The target is the addiction module toxin RelE from Mycobacteriaceae.

Target sequence: MADRDAQPWRIELSKEVDQWLDTLPLKAKAQAVRALDLLSERGTELGMPHSRKLADRLWELRFRCERVNQRITSTVEPKRRIITLTTFGKQRNNKRKEVQRARNVLRRHRGDSR

Starting nanobody, numbered sequentially along the chain: QVQLVESGGGLVQAGGSLRLSCAASGFTVSSAWTWWYRQAPGKEREWVAAISAGDGSTWYADSVKGRFTISRDNAKNTVYLQMNSLKPEDTAVYYCNVNPKEGRTLYPMYWGQGTQVTVSA

Structure prediction before any mutation:
């Protein structure tokens, strides 16, 4: 087994995710940073329950943030980089809307990277 | 080059105290989120405490809350873990690590070599 997991992934925070992190109370912030560190350690090998593929090139990181089931959406780029896109708290009816919003942000990101 | 050196571990009787140090070089400690972990033999590594980049907000695992205090001395580029009311269950190798952050880039964690803490009954 190659030691791929010893080379962590670089996490680039979108403006949305970075600003959201800054608003968190201490305990919630620690939970979010732990989830991001797990993503940095495992990258594309992180699976359920912590990570799920939503669509082509679109992933969601899943974690508890105090009383909220939180999501951070992301995409993978060359050189072991993971680019975060959006973040949201899961609600009964908001998954479809939030996935579409993340796809729109991903589309803009990919257009800007050209 | 980023380097982290833990020190301050040792043998202590239950109820005692120890202060661990994590001396950093190669980056400014206030610009990184710093974490203390511990790993007992045969167990998975667990997070113990954290101090945020910038404002120095702190977080603790429930198992140590009220007994351990994380702090940062920017002039010495060092993070500390004050451990009070130690229990045999606190016996572990303690590691510090950092997630340096530049703007919106969160860099991979760097790890120290660890310092052994042994708490006897």
């Amino acid at each position: 087994m190659a030691d791929r997991d010893a080379q962590p992934w670089r996490i680039e925070l979108s403006k949305e995710v970075d600003q959201w992190l800054d608003t968190l109370p201490l305990k919630a912030k620690a939970q979010a940073v732990r989830a991001l560190d797990l993503l940095s350690e495992r990258g594309t090998e992180l699976g359920m329950p912590h990570s799920r593929k939503l669509a082509d090139r679109l992933w969601e990181l899943r974690f508890r943030c105090e009383r909220v089931n939180q999501r951070i959406t992301s995409t993978v780029e060359p050189k072991r980089r993971i680019i975060t896109l959006t973040t949201f708290g899961k609600q009964r009816n908001n998954k479809r809307k939030e996935v579409q919003r993340a796809r729109n942000v991903l589309r803009r990101h990919r257009g800007d990277s050209r | 080059q980023v380097q982290l050196v833990e020190s301050g571990g040792g043998l202590v009787q239950a109820g005692g105290s120890l202060r661990l140090s994590c001396a950093a070089s190669g980056f400014t400690v206030s610009s990184a989120w710093t974490w203390w972990y511990r790993q007992a033999p045969g167990k998975e590594r667990e997070w113990v405490a954290a101090i945020s980049a910038g404002d120095g907000s702190t977080w603790y695992a429930d198992s140590v809350k009220g007994r351990f205090t994380i702090s940062r001395d920017n002039a010495k580029n060092t993070v500390y873990l004050q451990m009070n009311s130690l229990k045999p269950e606190d016996t572990a190798v303690y590691y510090c690590n950092v997630n340096p952050k530049e703007g919106r880039t969160l860099y991979p964690m760097y790890w120290g070599q660890g310092t052994q803490v042994t708490v006897s009954a």

Every structure and every effect on binding described here is a computer prediction, not a measurement.

## Design 1

In the binder's CDR3, N99 grazes the target's V33 and D37, and M109 rests against D37. What happens with N to L at position 99 and M to A at position 109?

Result: A predicted gain, and this becomes the baseline. L99 keeps the same light contacts, A109 brushes the target's R4 and D37, and the binder's L106 picks up L13. Less bulk may let the loop settle, though neither change can be credited alone.

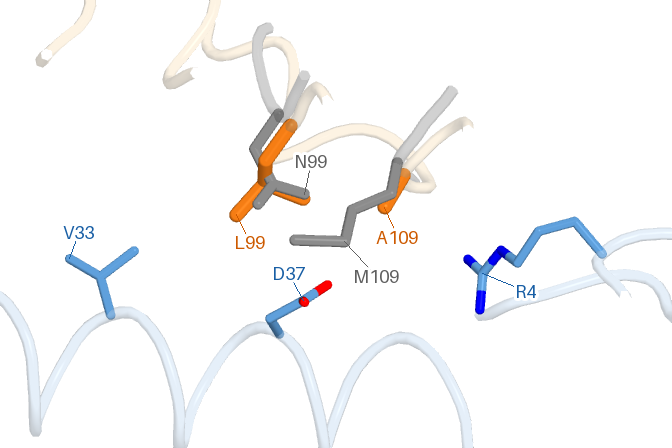
M109A and N99L near the target's R4, V33 and D37, with old side chains gray, new ones orange and target residues blue. Here and below, any dashes link polar atoms that lie close in one sampled model; the text goes by what most predictions agree on, which may be fewer bonds.

## Design 2

W59 in CDR2 hydrogen-bonds to the backbone of the target's L26 and covers L26, K29 and A30, while L99 skims V33 and D37. How do W to H at position 59 and L to V at position 99 fare?

Result: The prediction is essentially unchanged, so the baseline stays. H59 keeps only L26, and V99 meets V33. The large ring seems dispensable, unless valine compensates.

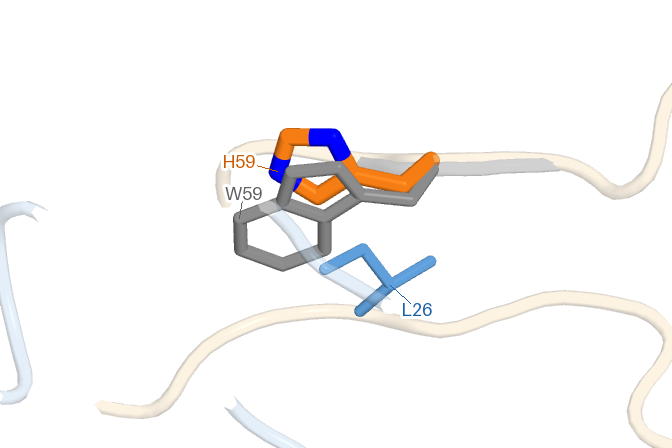
W59H beside the target's L26, with the old binder overlaid on the new pose.

## Design 3

L106 pairs its backbone with the target's I11 and touches I11, L13 and L36; Y107 lies against R10. What follows from L to G at position 106 and Y to W at position 107?

Result: A predicted loss. The pose moves, and W107 takes over the I11 pairing. The binder's K101 loses its salt bridge to D18, and R104 its backbone pairing with L13. Flexible glycine may brace this stretch poorly.

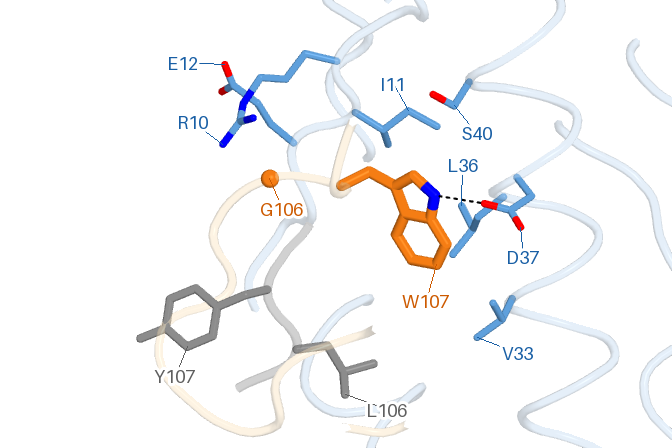
Y107W and L106G near the target's I11, L36 and D37, with the old binder overlaid on the new pose.

## Design 4

W35 in CDR1 touches the target's V33. R104 in CDR3 bonds to the backbone of L13 and lies along L13, S14, K15 and D18. Do W to Y at position 35 and R to Q at position 104 help?

Result: The pair brings a predicted loss. Y35 keeps V33 and Q104 keeps the hydrogen bonds, but S14 and K15 are released. Arginine's reach, and its charge near D18, may be missed.

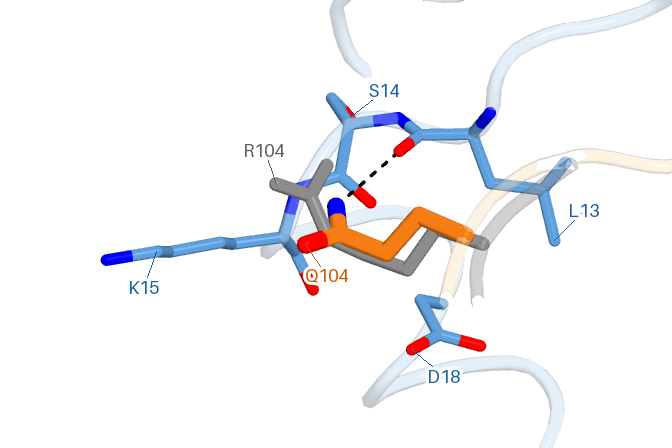
R104Q beside the target's L13, S14, K15 and D18.

## Design 5

L99 sits lightly on the target's V33 and D37, and P108 contacts P8. What about L to I at position 99 with P to G at position 108?

Result: No clear predicted difference, and the baseline holds. I99 leans on D37, while G108 only skims P8, W9 and S40. The binder's N97 gains a hydrogen bond to D37 but W35 leaves V33, so the effects may cancel.

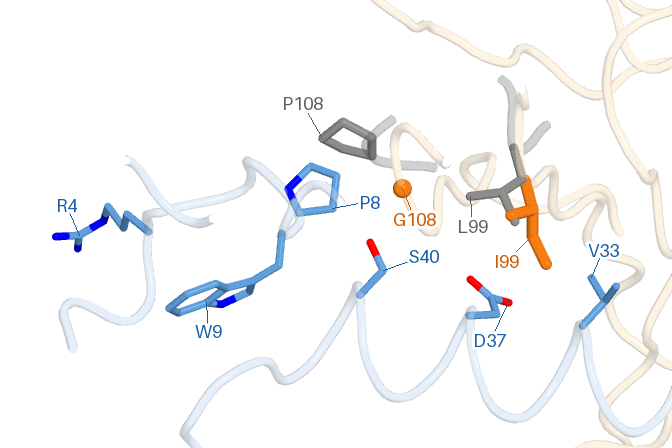
P108G and L99I near the target's P8, V33 and D37.

## Design 6

P108 holds its rigid ring against the target's P8. What does P to T at position 108 do alone?

Result: This change earns a predicted gain and is carried forward. T108 still touches P8, but the pose shifts. The binder's W33 adds L26 and A30, and T105 replaces R104 as the backbone partner of L13. Threonine suits extended backbones and may help CDR3 slide along the target's strand.

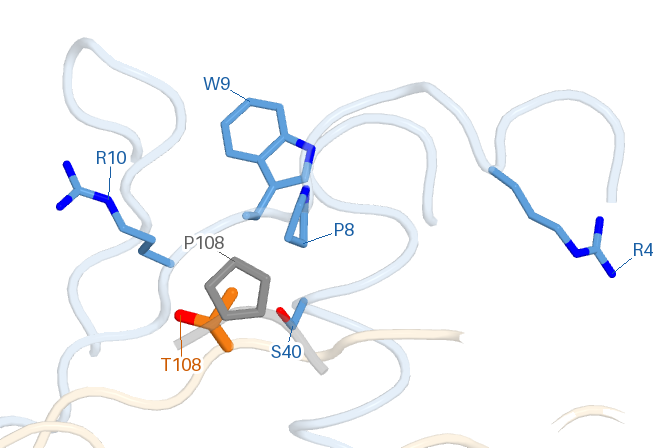
P108T near the target's P8, W9 and R10.

## Design 7

L106 now lies across the target's R10 and E12. Is L to Y at position 106 an improvement?

Result: It gives a predicted loss. Y106 pairs with I11 and reaches L13, L21, V33 and L36, while the binder's N97 loses its bond to D37. R104 pairs with L13 again, suggesting that the ring pulls the loop back into its earlier alignment.

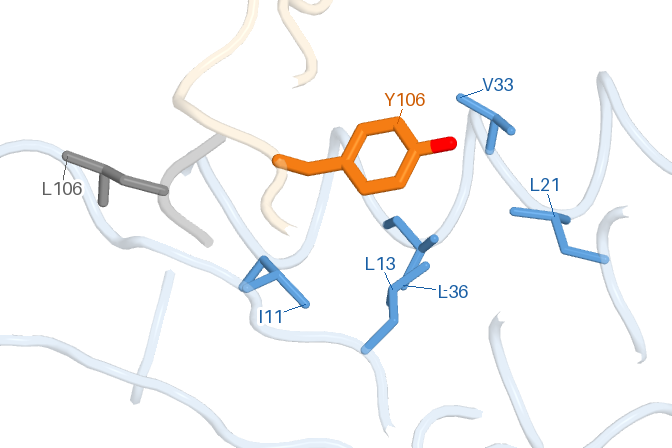
L106Y among the target's I11, L13, L21, V33 and L36, with the old binder overlaid on the new pose.

## Design 8

T105 pairs with the backbone of the target's L13 and touches D18; T108 meets P8. Where do T to I at position 105 and T to P at position 108 lead?

Result: To a predicted loss. I105 moves to R10 and E12, P108 touches P8 and W9, and the binder's R104 reclaims L13. The loop apparently slips back again, and either change could be responsible.

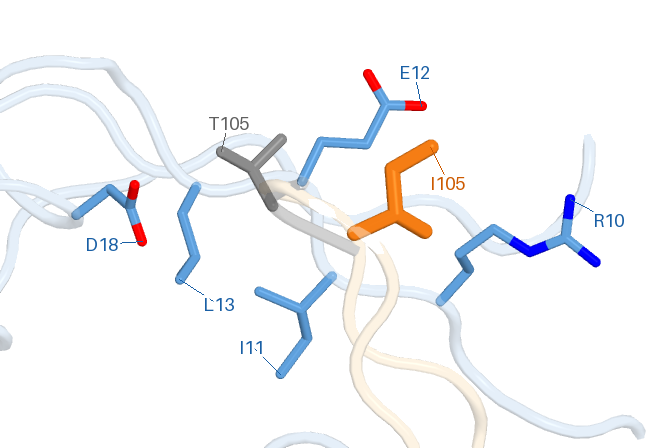
T105I near the target's R10, E12, L13 and D18.

## Design 9

W33 in CDR1 spreads over the target's L26, K29, A30 and V33, and L106 over R10 and E12. What comes of W to R at position 33 and L to F at position 106?

Result: A large predicted loss, with no reliable placement of the binder to read contacts from. Arginine plausibly suits a largely nonpolar patch beside K29 poorly, but the ring at 106 may share the blame.

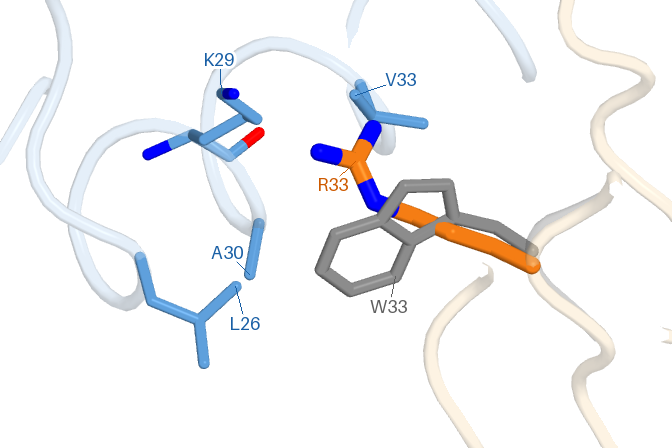
W33R, overlaid on the baseline's pose, near the target's L26, K29, A30 and V33.

## Design 10

S52 in CDR2 grazes the target's L26, while Y107 pairs with the backbone of I11 and touches L13. How do S to T at position 52 and Y to W at position 107 compare?

Result: The predicted loss is large. T52 still grazes L26, but the pose shifts, W107 merely brushes R10, and the binder's W35 leaves R34 and D37. Tryptophan may be too bulky for this alignment, although it is not tested alone.

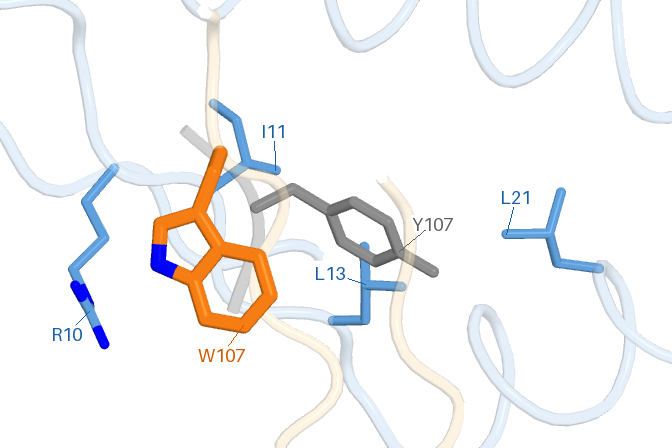
Y107W near the target's R10, I11, L13 and L21.

## Design 11

V98 in CDR3 has only a glancing contact with the target's D37, and T108 touches P8. What if we make V to I at position 98 and T to D at position 108?

Result: A large predicted loss, and the model cannot place the binder with confidence. Aspartate might be repelled by the target's D37 and E41, but that remains a guess.

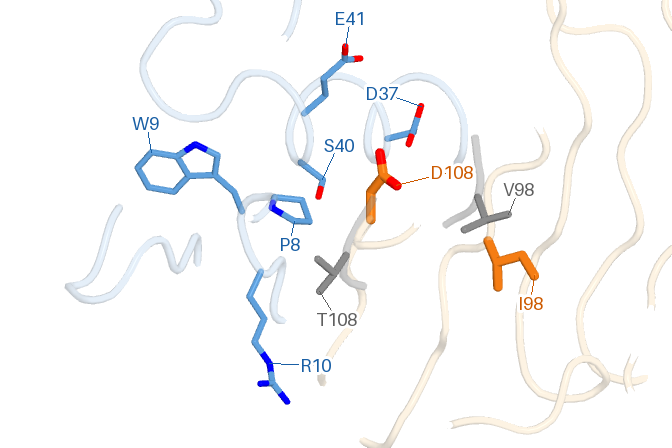
T108D and V98I near the target's P8, D37 and E41.

## Design 12

W59 now touches only the target's L26, and L106 covers R10 and E12. What is the effect of W to I at position 59 and L to I at position 106?

Result: A predicted gain makes this the new baseline. Both isoleucines keep those contacts. The binder's S57 adds L26, and W35 trades V33 and D37 for A30. Isoleucine's preference for strands may steady CDR3, but the contacts do not settle which change matters.

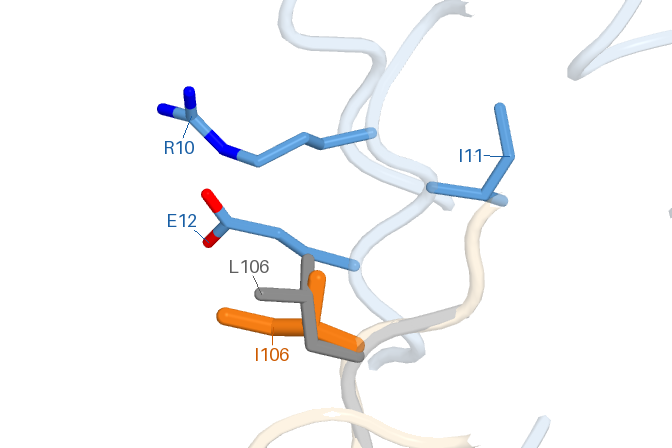
L106I beside the target's R10, I11 and E12.

## Design 13

N97 in CDR3 hydrogen-bonds to the target's D37, and T108 sits on P8. How does the binder respond to N to Y at position 97 and T to Y at position 108?

Result: With a large predicted loss. Y97 keeps the bond and Y108 adds R4, but three binder contacts with the helix go: W33 with A30, W35 with R34 and L99 with L36. The rings may wedge the surfaces apart.

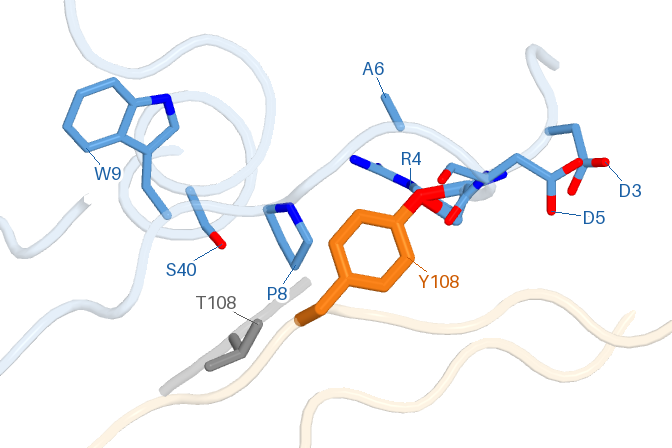
Close-up of T108Y near the target's R4 and P8.

## Design 14

W35 rests on the target's A30 and R34, and L99 on L36 and D37. What do W to K at position 35 and L to M at position 99 bring?

Result: A predicted loss, despite a new salt bridge from K35 to D37. M99 keeps leucine's contacts, but the binder's N97 loses its bond to D37. The charge pair probably cannot replace tryptophan's broad surface.

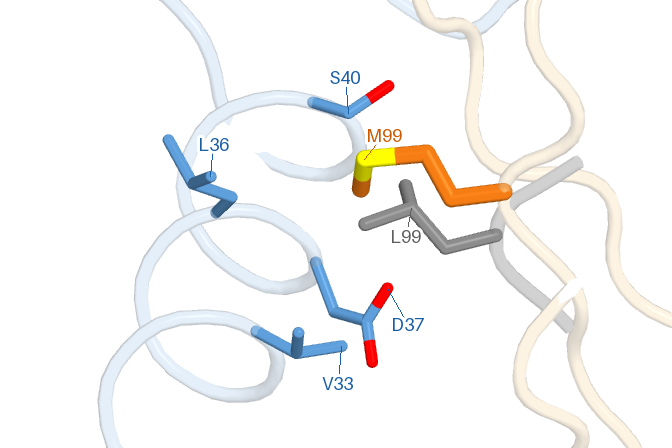
L99M near the target's V33, L36 and D37.

## Design 15

T105 pairs with the target's L13 and touches D18. What does T to I at position 105 do by itself?

Result: Here we see a predicted loss. I105 contacts only E12, and the binder's L99 leaves L36. The L13 pairing disappears, as in design 8, suggesting that a small polar side chain fits better beside D18.

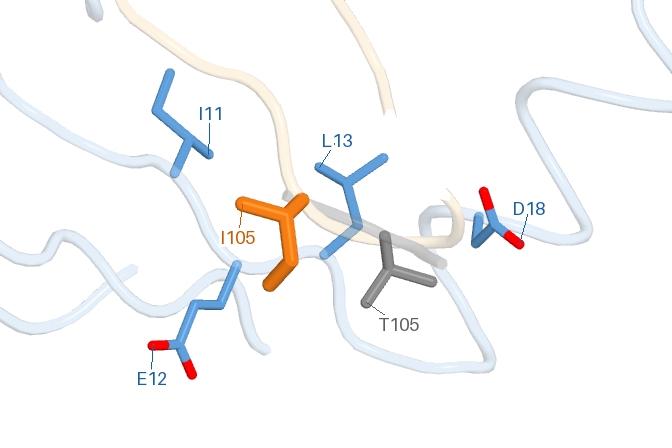
T105I near the target's E12, L13 and D18.

## Design 16

L99 lies against the target's L36 and D37, and T108 against P8. What happens with L to N at position 99 and T to M at position 108?

Result: Together they cause a large predicted loss. N99 hydrogen-bonds to D37 but gives up L36, and M108 keeps P8. Losing the nonpolar contact may be costly, which would agree with design 1, though methionine could also contribute.

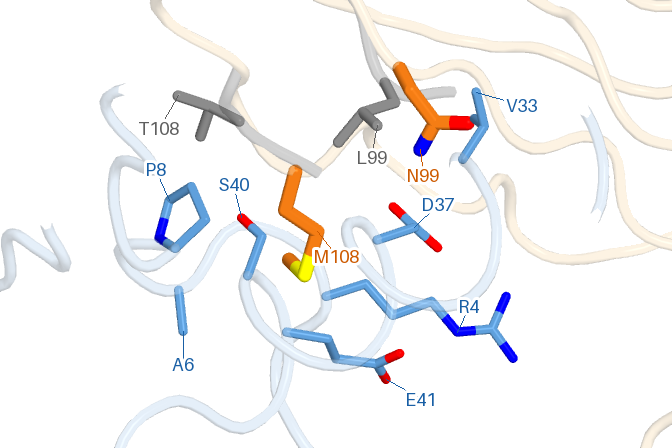
T108M and L99N near the target's P8, V33 and D37.

## Design 17

T108 contacts the target's P8. How does T to R at position 108 fare?

Result: A predicted loss. R108 still touches P8 and forms no salt bridge, while the binder's T105 gains a hydrogen bond to E12. The contacts do not explain the drop; a long, positive side chain may sit badly near the target's R10.

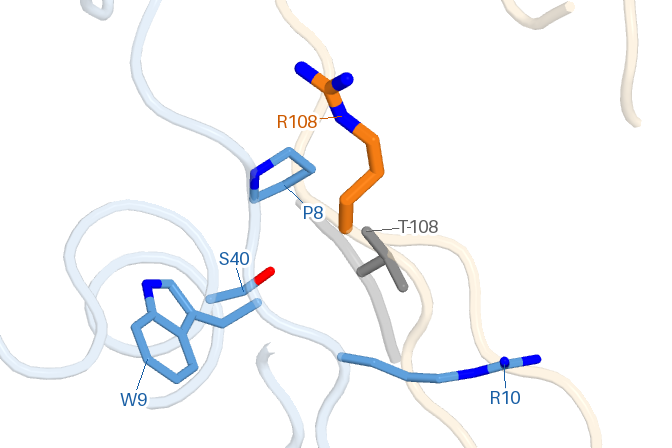
T108R near the target's P8, W9 and R10.

## What the predictions favor

The best overall is design 12, a large predicted gain over the start. It carries I59, L99, I106, T108 and A109.

Final sequence: QVQLVESGGGLVQAGGSLRLSCAASGFTVSSAWTWWYRQAPGKEREWVAAISAGDGSTIYADSVKGRFTISRDNAKNTVYLQMNSLKPEDTAVYYCNVLPKEGRTIYTAYWGQGTQVTVSA

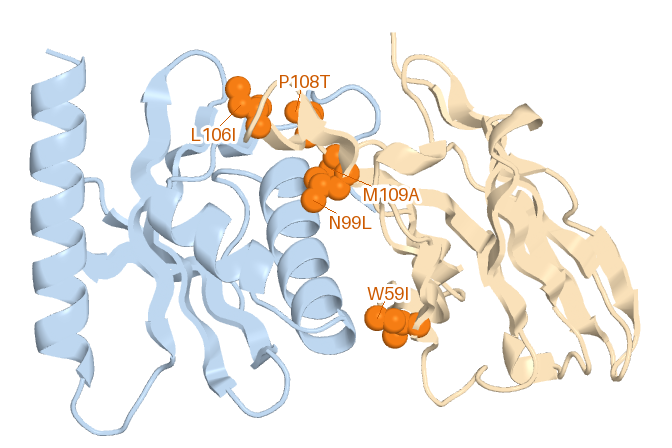
The whole final complex, with the target pale blue, the binder pale orange and side chains that differ from the start as orange spheres.

Along the target's strand, the predictions favor an extended CDR3, with the backbones of T105 and Y107 paired to the target's L13 and I11. They prefer threonine at 105, a branched nonpolar side chain at 106, tyrosine at 107 and compact threonine at 108.

On the target's helix, they favor broad aromatic cover from the binder's W33, W35 and W47, with I59 against L26 and L99 against L36. The binder's N97 hydrogen-bonds to D37, small A109 sits by S40, and R45 forms a salt bridge with E41.

The predictions argue against isoleucine at 105, tyrosine at 106 and arginine at 108, each tested alone. Paired changes also caution against charges at 33 and 35, tryptophan at 107, and bulky or acidic residues at 108. An added hydrogen bond or salt bridge does not guarantee a predicted gain, especially when existing contacts are given up for it.